Q: What chemical problem does this site on RNase H from Pontibacillus pose for a minibinder?

A: It mixes lysines, arginines and glutamates with nonpolar side chains across helices, strands and loops. A binder must cover the greasy parts without stranding charges away from water. Nothing here is measured: all structures and binding effects are model predictions.

Q: The target sequence is: MTNHEQIKDEIYALETKLLKPEIRASRDELDQLIADDFWEFGSSGESFGKENVLERLPKVKRAEGFSVSDFDARLLASDVVLTTFKTYKASKDQHALRSSIWKKNNGHWQMTFHQGTLIVQ

The starting binder is: DWSEEIMDAIENAKTDKERYDDLEELYYVVRYGDLAGIDLDPAERREIYDFLKRLLPKVKDEKVRAMIREIIRLLQ

The predicted pose of the binder on its target:
Amino acid sequence: MTNHEQIKDEIYALETKLLKPEIRASRDELDQLIADDFWEFGSSGESFGKENVLERLPKVKRAEGFSVSDFDARLLASDVVLTTFKTYKASKDQHALRSSIWKKNNGHWQMTFHQGTLIVQ
Amino acid sequence: DWSEEIMDAIENAKTDKERYDDLEELYYVVRYGDLAGIDLDPAERREIYDFLKRLLPKVKDEKVRAMIREIIRLLQ
């Protein structure tokens, strides 16, 4: 397995870890996964930083599962990865396109940017 | 369906605290959505808006009313 493939598998695991209800309910787990300089453009048209994520995600208790497809990871620098992927929520037949930037800080990959775009129809 | 579950929970809450806690969850999804994996489409936003407009006159507790009004404002 190449170094690029190892990083891609690691980032995929982190992206999917962030989607797990038990991780999203834990401020400590979120703090480890989200970079201090994190910024997000939400599908609502709002933008927010790390403290909003750590505050809001544990409050969403009725999370529904969704699946990830079309995952790709591009190593933009030795310590920066861009991900693109699609999510699907079967209960609503809802698709979204997503992108994230992961940066390696002190030996750990942390998400520094996320954007989701709902696919209507 | 998350939106149906949350609206049902809010409507049938037994106490003002329970209703407020469920409204707070709804608030965060309406306000901040994306990393939660709960993205509300326009039809769902409209349904929630109509539900809250019907609910507000039935609620007496001012903290609960204030939260309902804030969510309505976000959905306009």

What does the first trial, D34E/L40I, do to this binder?

A: It is predicted to be neutral. Both loop edits are conservative, lengthening an acid and moving a branch point. The binder has no reliable placement on the target before or after, and the start remains the running best.

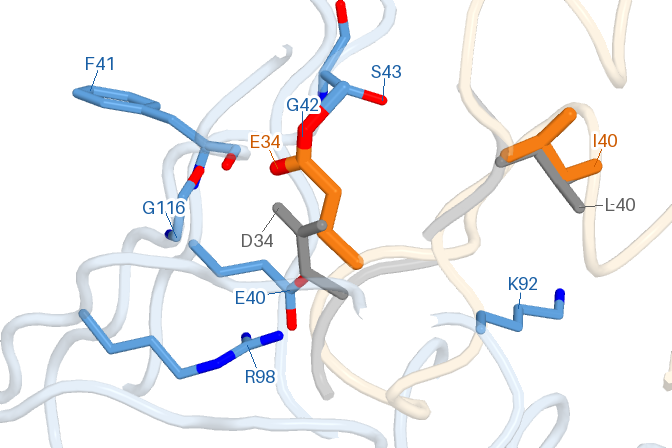
D34E/L40I near target E40, S43 and R98, with old side chains gray, new ones orange and target residues blue. Dashes in these pictures mark polar contacts in a single prediction; some don't hold up in repeat predictions, and the text doesn't count them.

Q: What about R31H/I38K/D39N?

A: Predicted affinity is essentially unchanged. Charges are rearranged in the binder's second helix and the following loop, but its position stays uncertain.

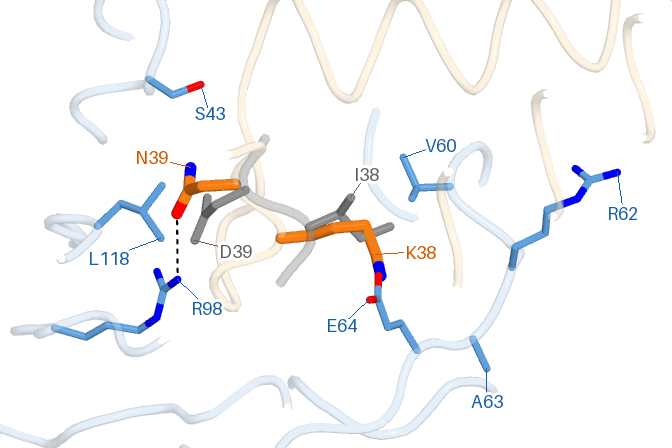
I38K and D39N near target S43, E64 and R98.

Q: And D22L/E24Q?

A: This scores below the start. Helix 2 loses acids that could complement a basic surface, though without a dependable pose that explanation is tentative.

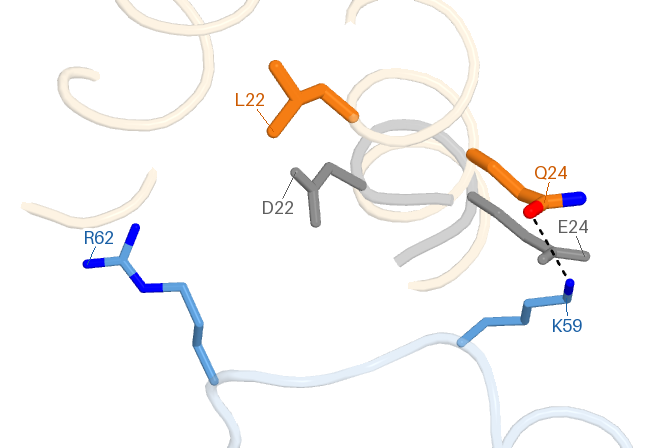
D22L/E24Q near target K59 and R62.

Q: How does E25Y/D39T fare?

A: Predicted affinity falls. An aromatic ring and a small alcohol replace acids in helix 2 and the loop, and no trustworthy contacts show which matters.

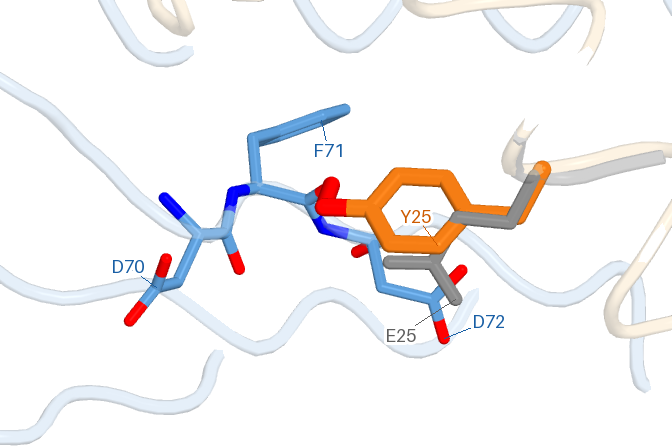
E25Y near target D70, F71 and D72, with the old binder overlaid on the new pose.

Q: What follows from E25M/Y28F?

A: The pair is predicted to impair binding. Helix 2 gives up a carboxylate and a hydroxyl, both able to hydrogen bond, and the docking remains unresolved.

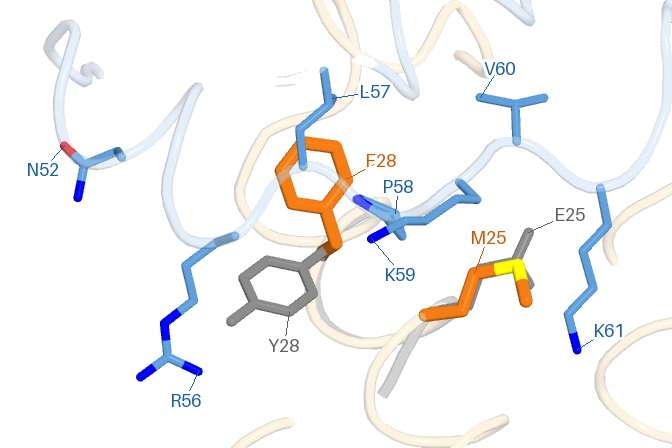
E25M/Y28F near target R56, K59, V60 and K61.

Q: And D1E/E24H/L40T?

A: It scores below the start. The edits lengthen the N-terminal acid, remove a helix 2 acid and make the loop more polar, but no credible interface explains the drop.

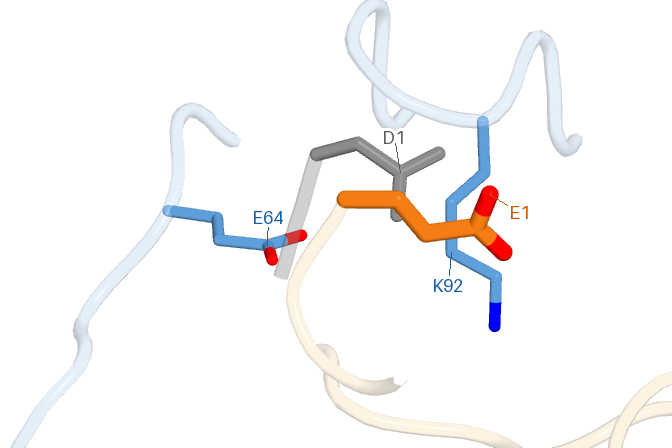
D1E near target E64 and K92.

Q: What does S3A/D34G do?

A: It is predicted to be neutral. Trimming side chains in helix 1 and the loop leaves the placement in doubt, so the start is kept.

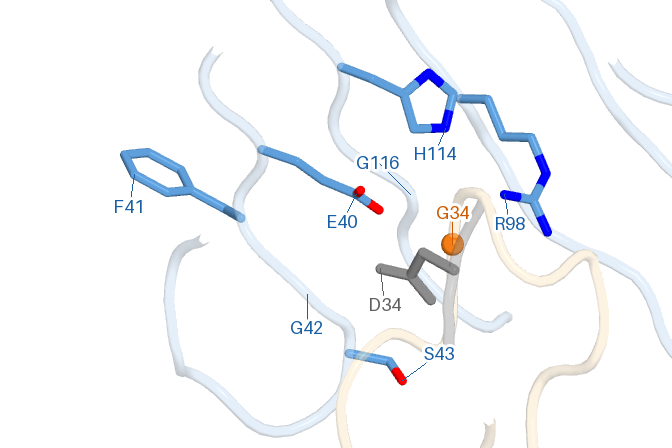
D34G near target E40, S43 and R98.

Q: What about I38W?

A: Predicted affinity rises, making this the running best. A defined pose appears, with the loop tryptophan against target E64, F66 and K89. Its broad ring probably covers the phenylalanine and the carbon stems of the charged residues better than isoleucine can.

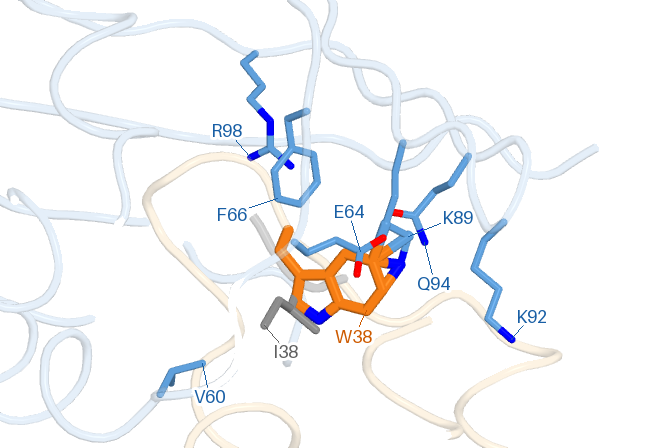
I38W near target E64, F66 and K89.

Q: With that in place, what does L35A/D39V/L74M do?

A: It is predicted to improve binding and is carried forward. In the loop, L35 lies against target F38, E40, V53, L57 and H114, whereas alanine only grazes R24, L57 and V60. V39 gives up the aspartate's bonds to target S43 and R98, but keeps the L118 contact and a backbone hydrogen bond to Q94. M74, in helix 4, has no lasting target contact.

Elsewhere, binder W2, E24 and Y32 gain contacts with target R62, K59 and E46, while W38 leaves F66. The smaller residue at 35 may let the binder settle differently, but no single edit can be credited.

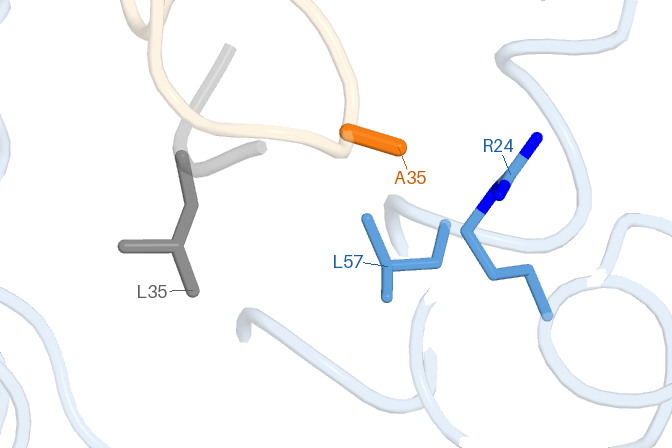
L35A near target R24 and L57, with the old binder overlaid on the new pose.

Q: How does A36V fare?

A: Predicted affinity falls sharply. The loop alanine touches target F66 and hydrogen bonds through its backbone to R98; valine instead meets R56, L57 and V60 in a shifted pose. Binder Y28 gains a hydrogen bond to target E55, while W2 loses its bond to the R62 backbone. The exchange appears costly here.

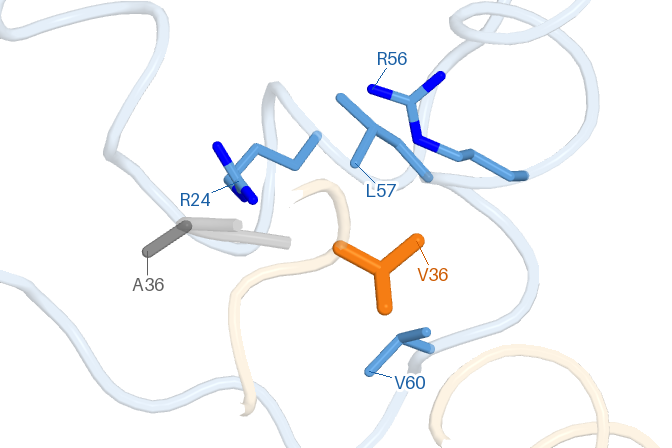
A36V near target R56, L57 and V60, with the old binder overlaid on the new pose.

Q: And E25L/E44T?

A: The pair is predicted to be strongly deleterious, and the pose becomes unreliable. Binder E25, in helix 2, hydrogen bonds to the backbone of target K61 and R62 and forms a salt bridge with R62. E44, in helix 3, pairs with target K92. Neither replacement supplies that charge, and either loss could be responsible.

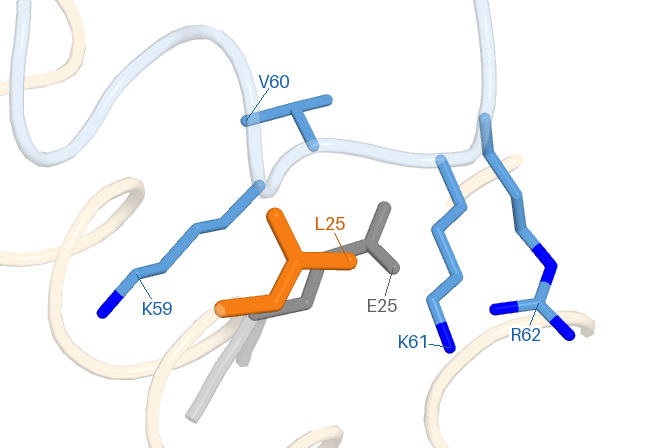
E25L near target V60, K61 and R62.

Q: What happens with S3A/A36V?

A: It scores far above the running best and takes its place. The pose shifts, setting V36 against target R56 and V60. Binder Y28 now rests on and hydrogen bonds to target E55, and D34 meets S43. Position 3 goes from brushing target K92 to having no persistent contact.

Only S3A separates this from A36V alone, so it matters in this combination, though its contacts do not explain why. Alanine may stabilize helix 1, and W2 does keep its bond to target R62 this time. Yet S3A brought no predicted gain alongside D34G, so context seems important.

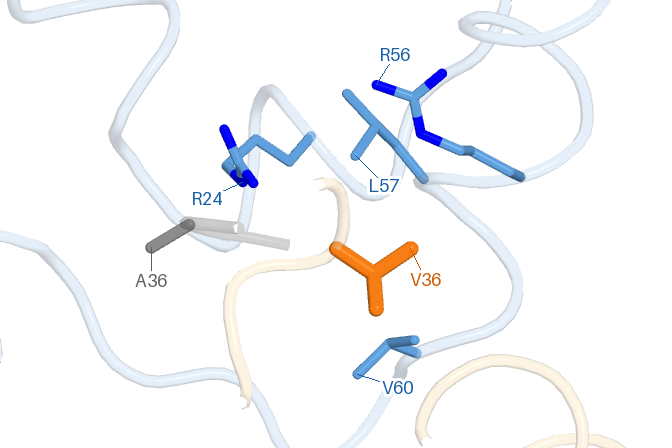
A36V near target R56 and V60, with the old binder overlaid on the new pose.

Q: What does Y32V do?

A: It is predicted to impair binding severely, leaving no dependable pose. This helix 2 tyrosine lies against target F48 and R56 and hydrogen bonds to N52. Valine lacks both the ring and the hydroxyl, which probably removes an anchor.

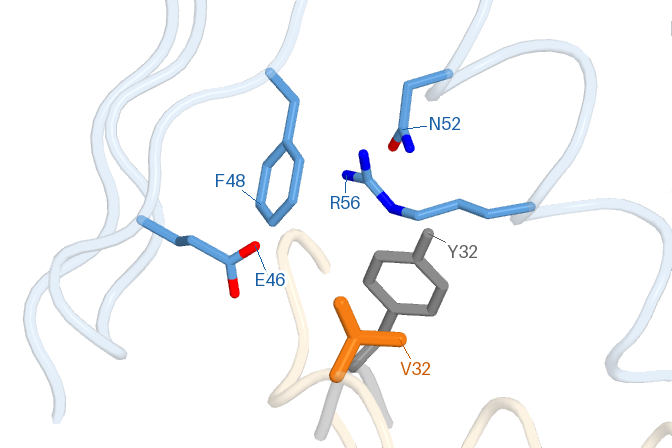
Y32V near target F48, N52 and R56, with the variant overlaid on the earlier pose.

Q: And A35V?

A: Predicted affinity drops steeply. The alanine sits against target R56 and hydrogen bonds to it through the backbone, while valine touches L57 instead. Binder Y28 loses target E55, and D34 loses its salt bridge to R98. Branching so near the backbone may disturb the loop's fit.

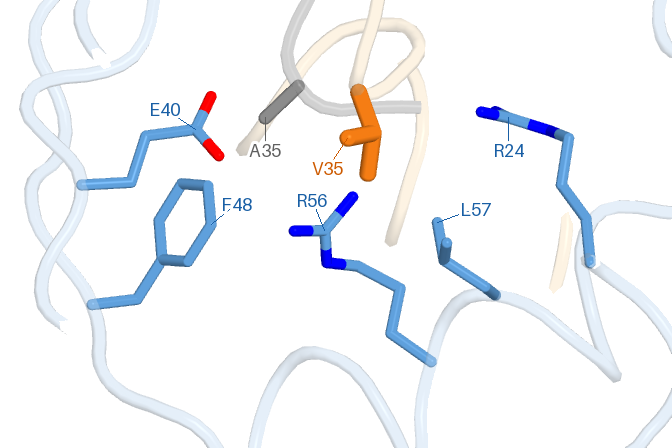
A35V near target R56 and L57.

Q: How about I6V/A9E/R31K?

A: It scores far below the running best. In helix 1, shortening I6 leaves only a glancing contact with target R62, although E9 adds a salt bridge to it. K31 preserves the arginine's pairing with target E46. Binder W2 and Y28 lose their hydrogen bonds to target R62 and E55. Added charge pairing apparently fails to offset these losses, but the edits cannot be separated.

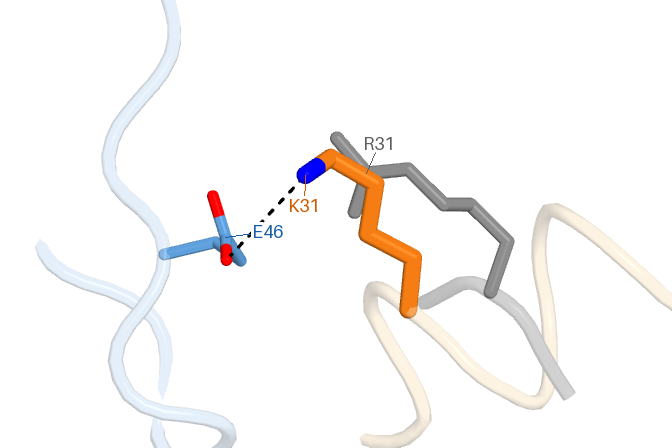
R31K near target E46.

Q: What does A35L do?

A: Restoring the original leucine is predicted to be highly deleterious. It trades the alanine's hold on target R56 for F38, E40, V53 and L57, and the pose shifts. Binder D34 loses target R98 and L118, and V36 loses R56. As with valine, extra bulk seems to cost the neighbors more than it earns.

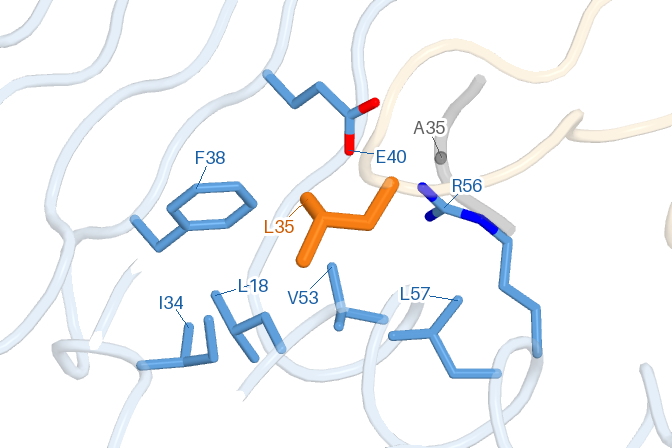
A35L near target F38, V53 and L57, with the old binder overlaid on the new pose.

Q: And V36Y/V39L?

A: Predicted affinity falls a long way. In an altered pose, position 36 leaves target R56 and V60 for L19, R24, F66 and R98. Position 39 exchanges target Q94, L118 and a backbone bond to K92 for contact with S44. Binder D34 gains target K89 but loses S43 and R98. One or both larger side chains probably displace the loop.

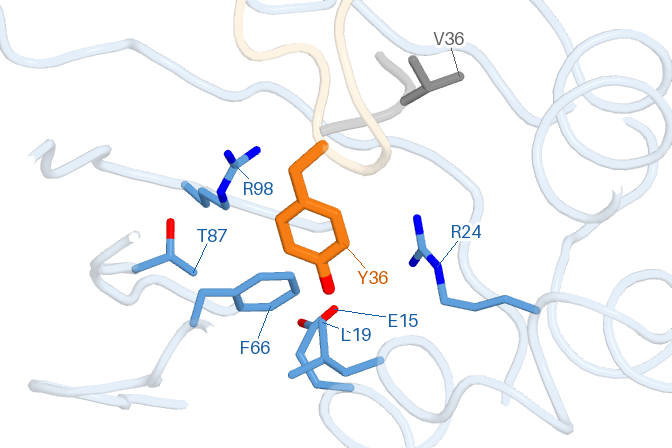
V36Y near target L19, R24, F66 and R98, with the old binder overlaid on the new pose.

Q: What about E5F?

A: It is predicted to impair binding greatly. The helix 1 glutamate hardly reaches target R62, while phenylalanine lies against it. Binder W2 and I6 both lose that arginine, suggesting that the new ring competes with them.

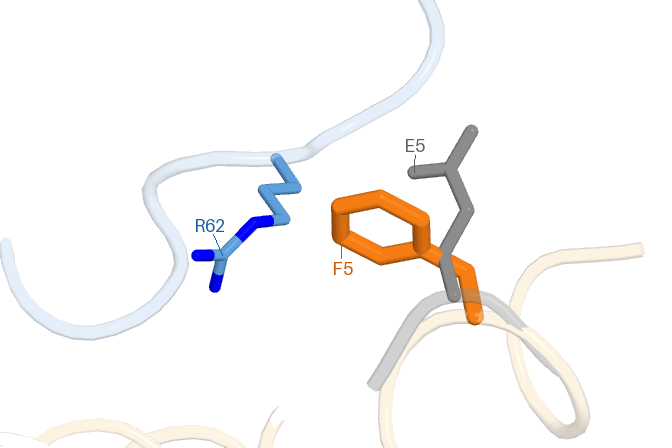
E5F near target R62.

Q: Which design is best overall?

A: The one carrying S3A/L35A/A36V/I38W/D39V/L74M, which scores far above the start and has a confidently predicted interface.

Its sequence is: DWAEEIMDAIENAKTDKERYDDLEELYYVVRYGDAVGWVLDPAERREIYDFLKRLLPKVKDEKVRAMIREIIRMLQ

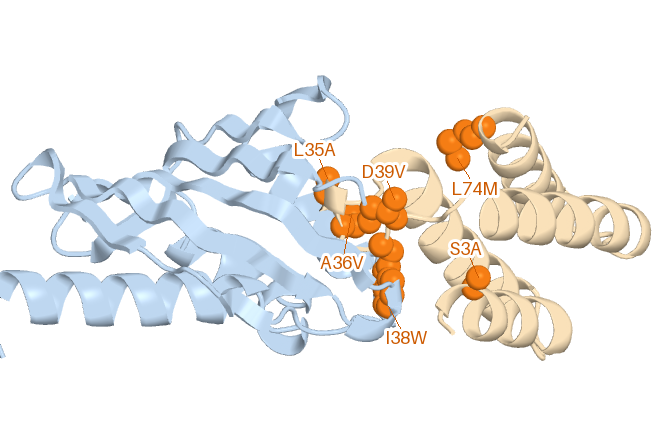
The final complex, with the target pale blue, the binder pale orange and side chains that differ from the start as orange spheres.

Q: What does this target want from a binder?

A: The predictions favor a closely fitted loop: a small alanine at binder 35 against target R56, compact valines at 36 and 39, and a large aromatic at 38 against A63, E64, K89 and K92. Valine 36 is favored only with alanine 3. Binder tyrosines 28 and 32 supply rings and hydrogen bonds around target N52, E55 and R56, while W2 and I6 hold R62.

The favored design also matches charges. Binder D22 and E25 pair with target R62, E24 with K59, D34 with R98, D41 and E44 with K92, and R31 with E46, though none of these pairs is tested alone.

The predictions argue against enlarging binder 35, enlarging 36 and 39 together, shrinking 32 to valine, removing the acids at 25 and 44 together, or crowding target R62 with a ring at binder 5.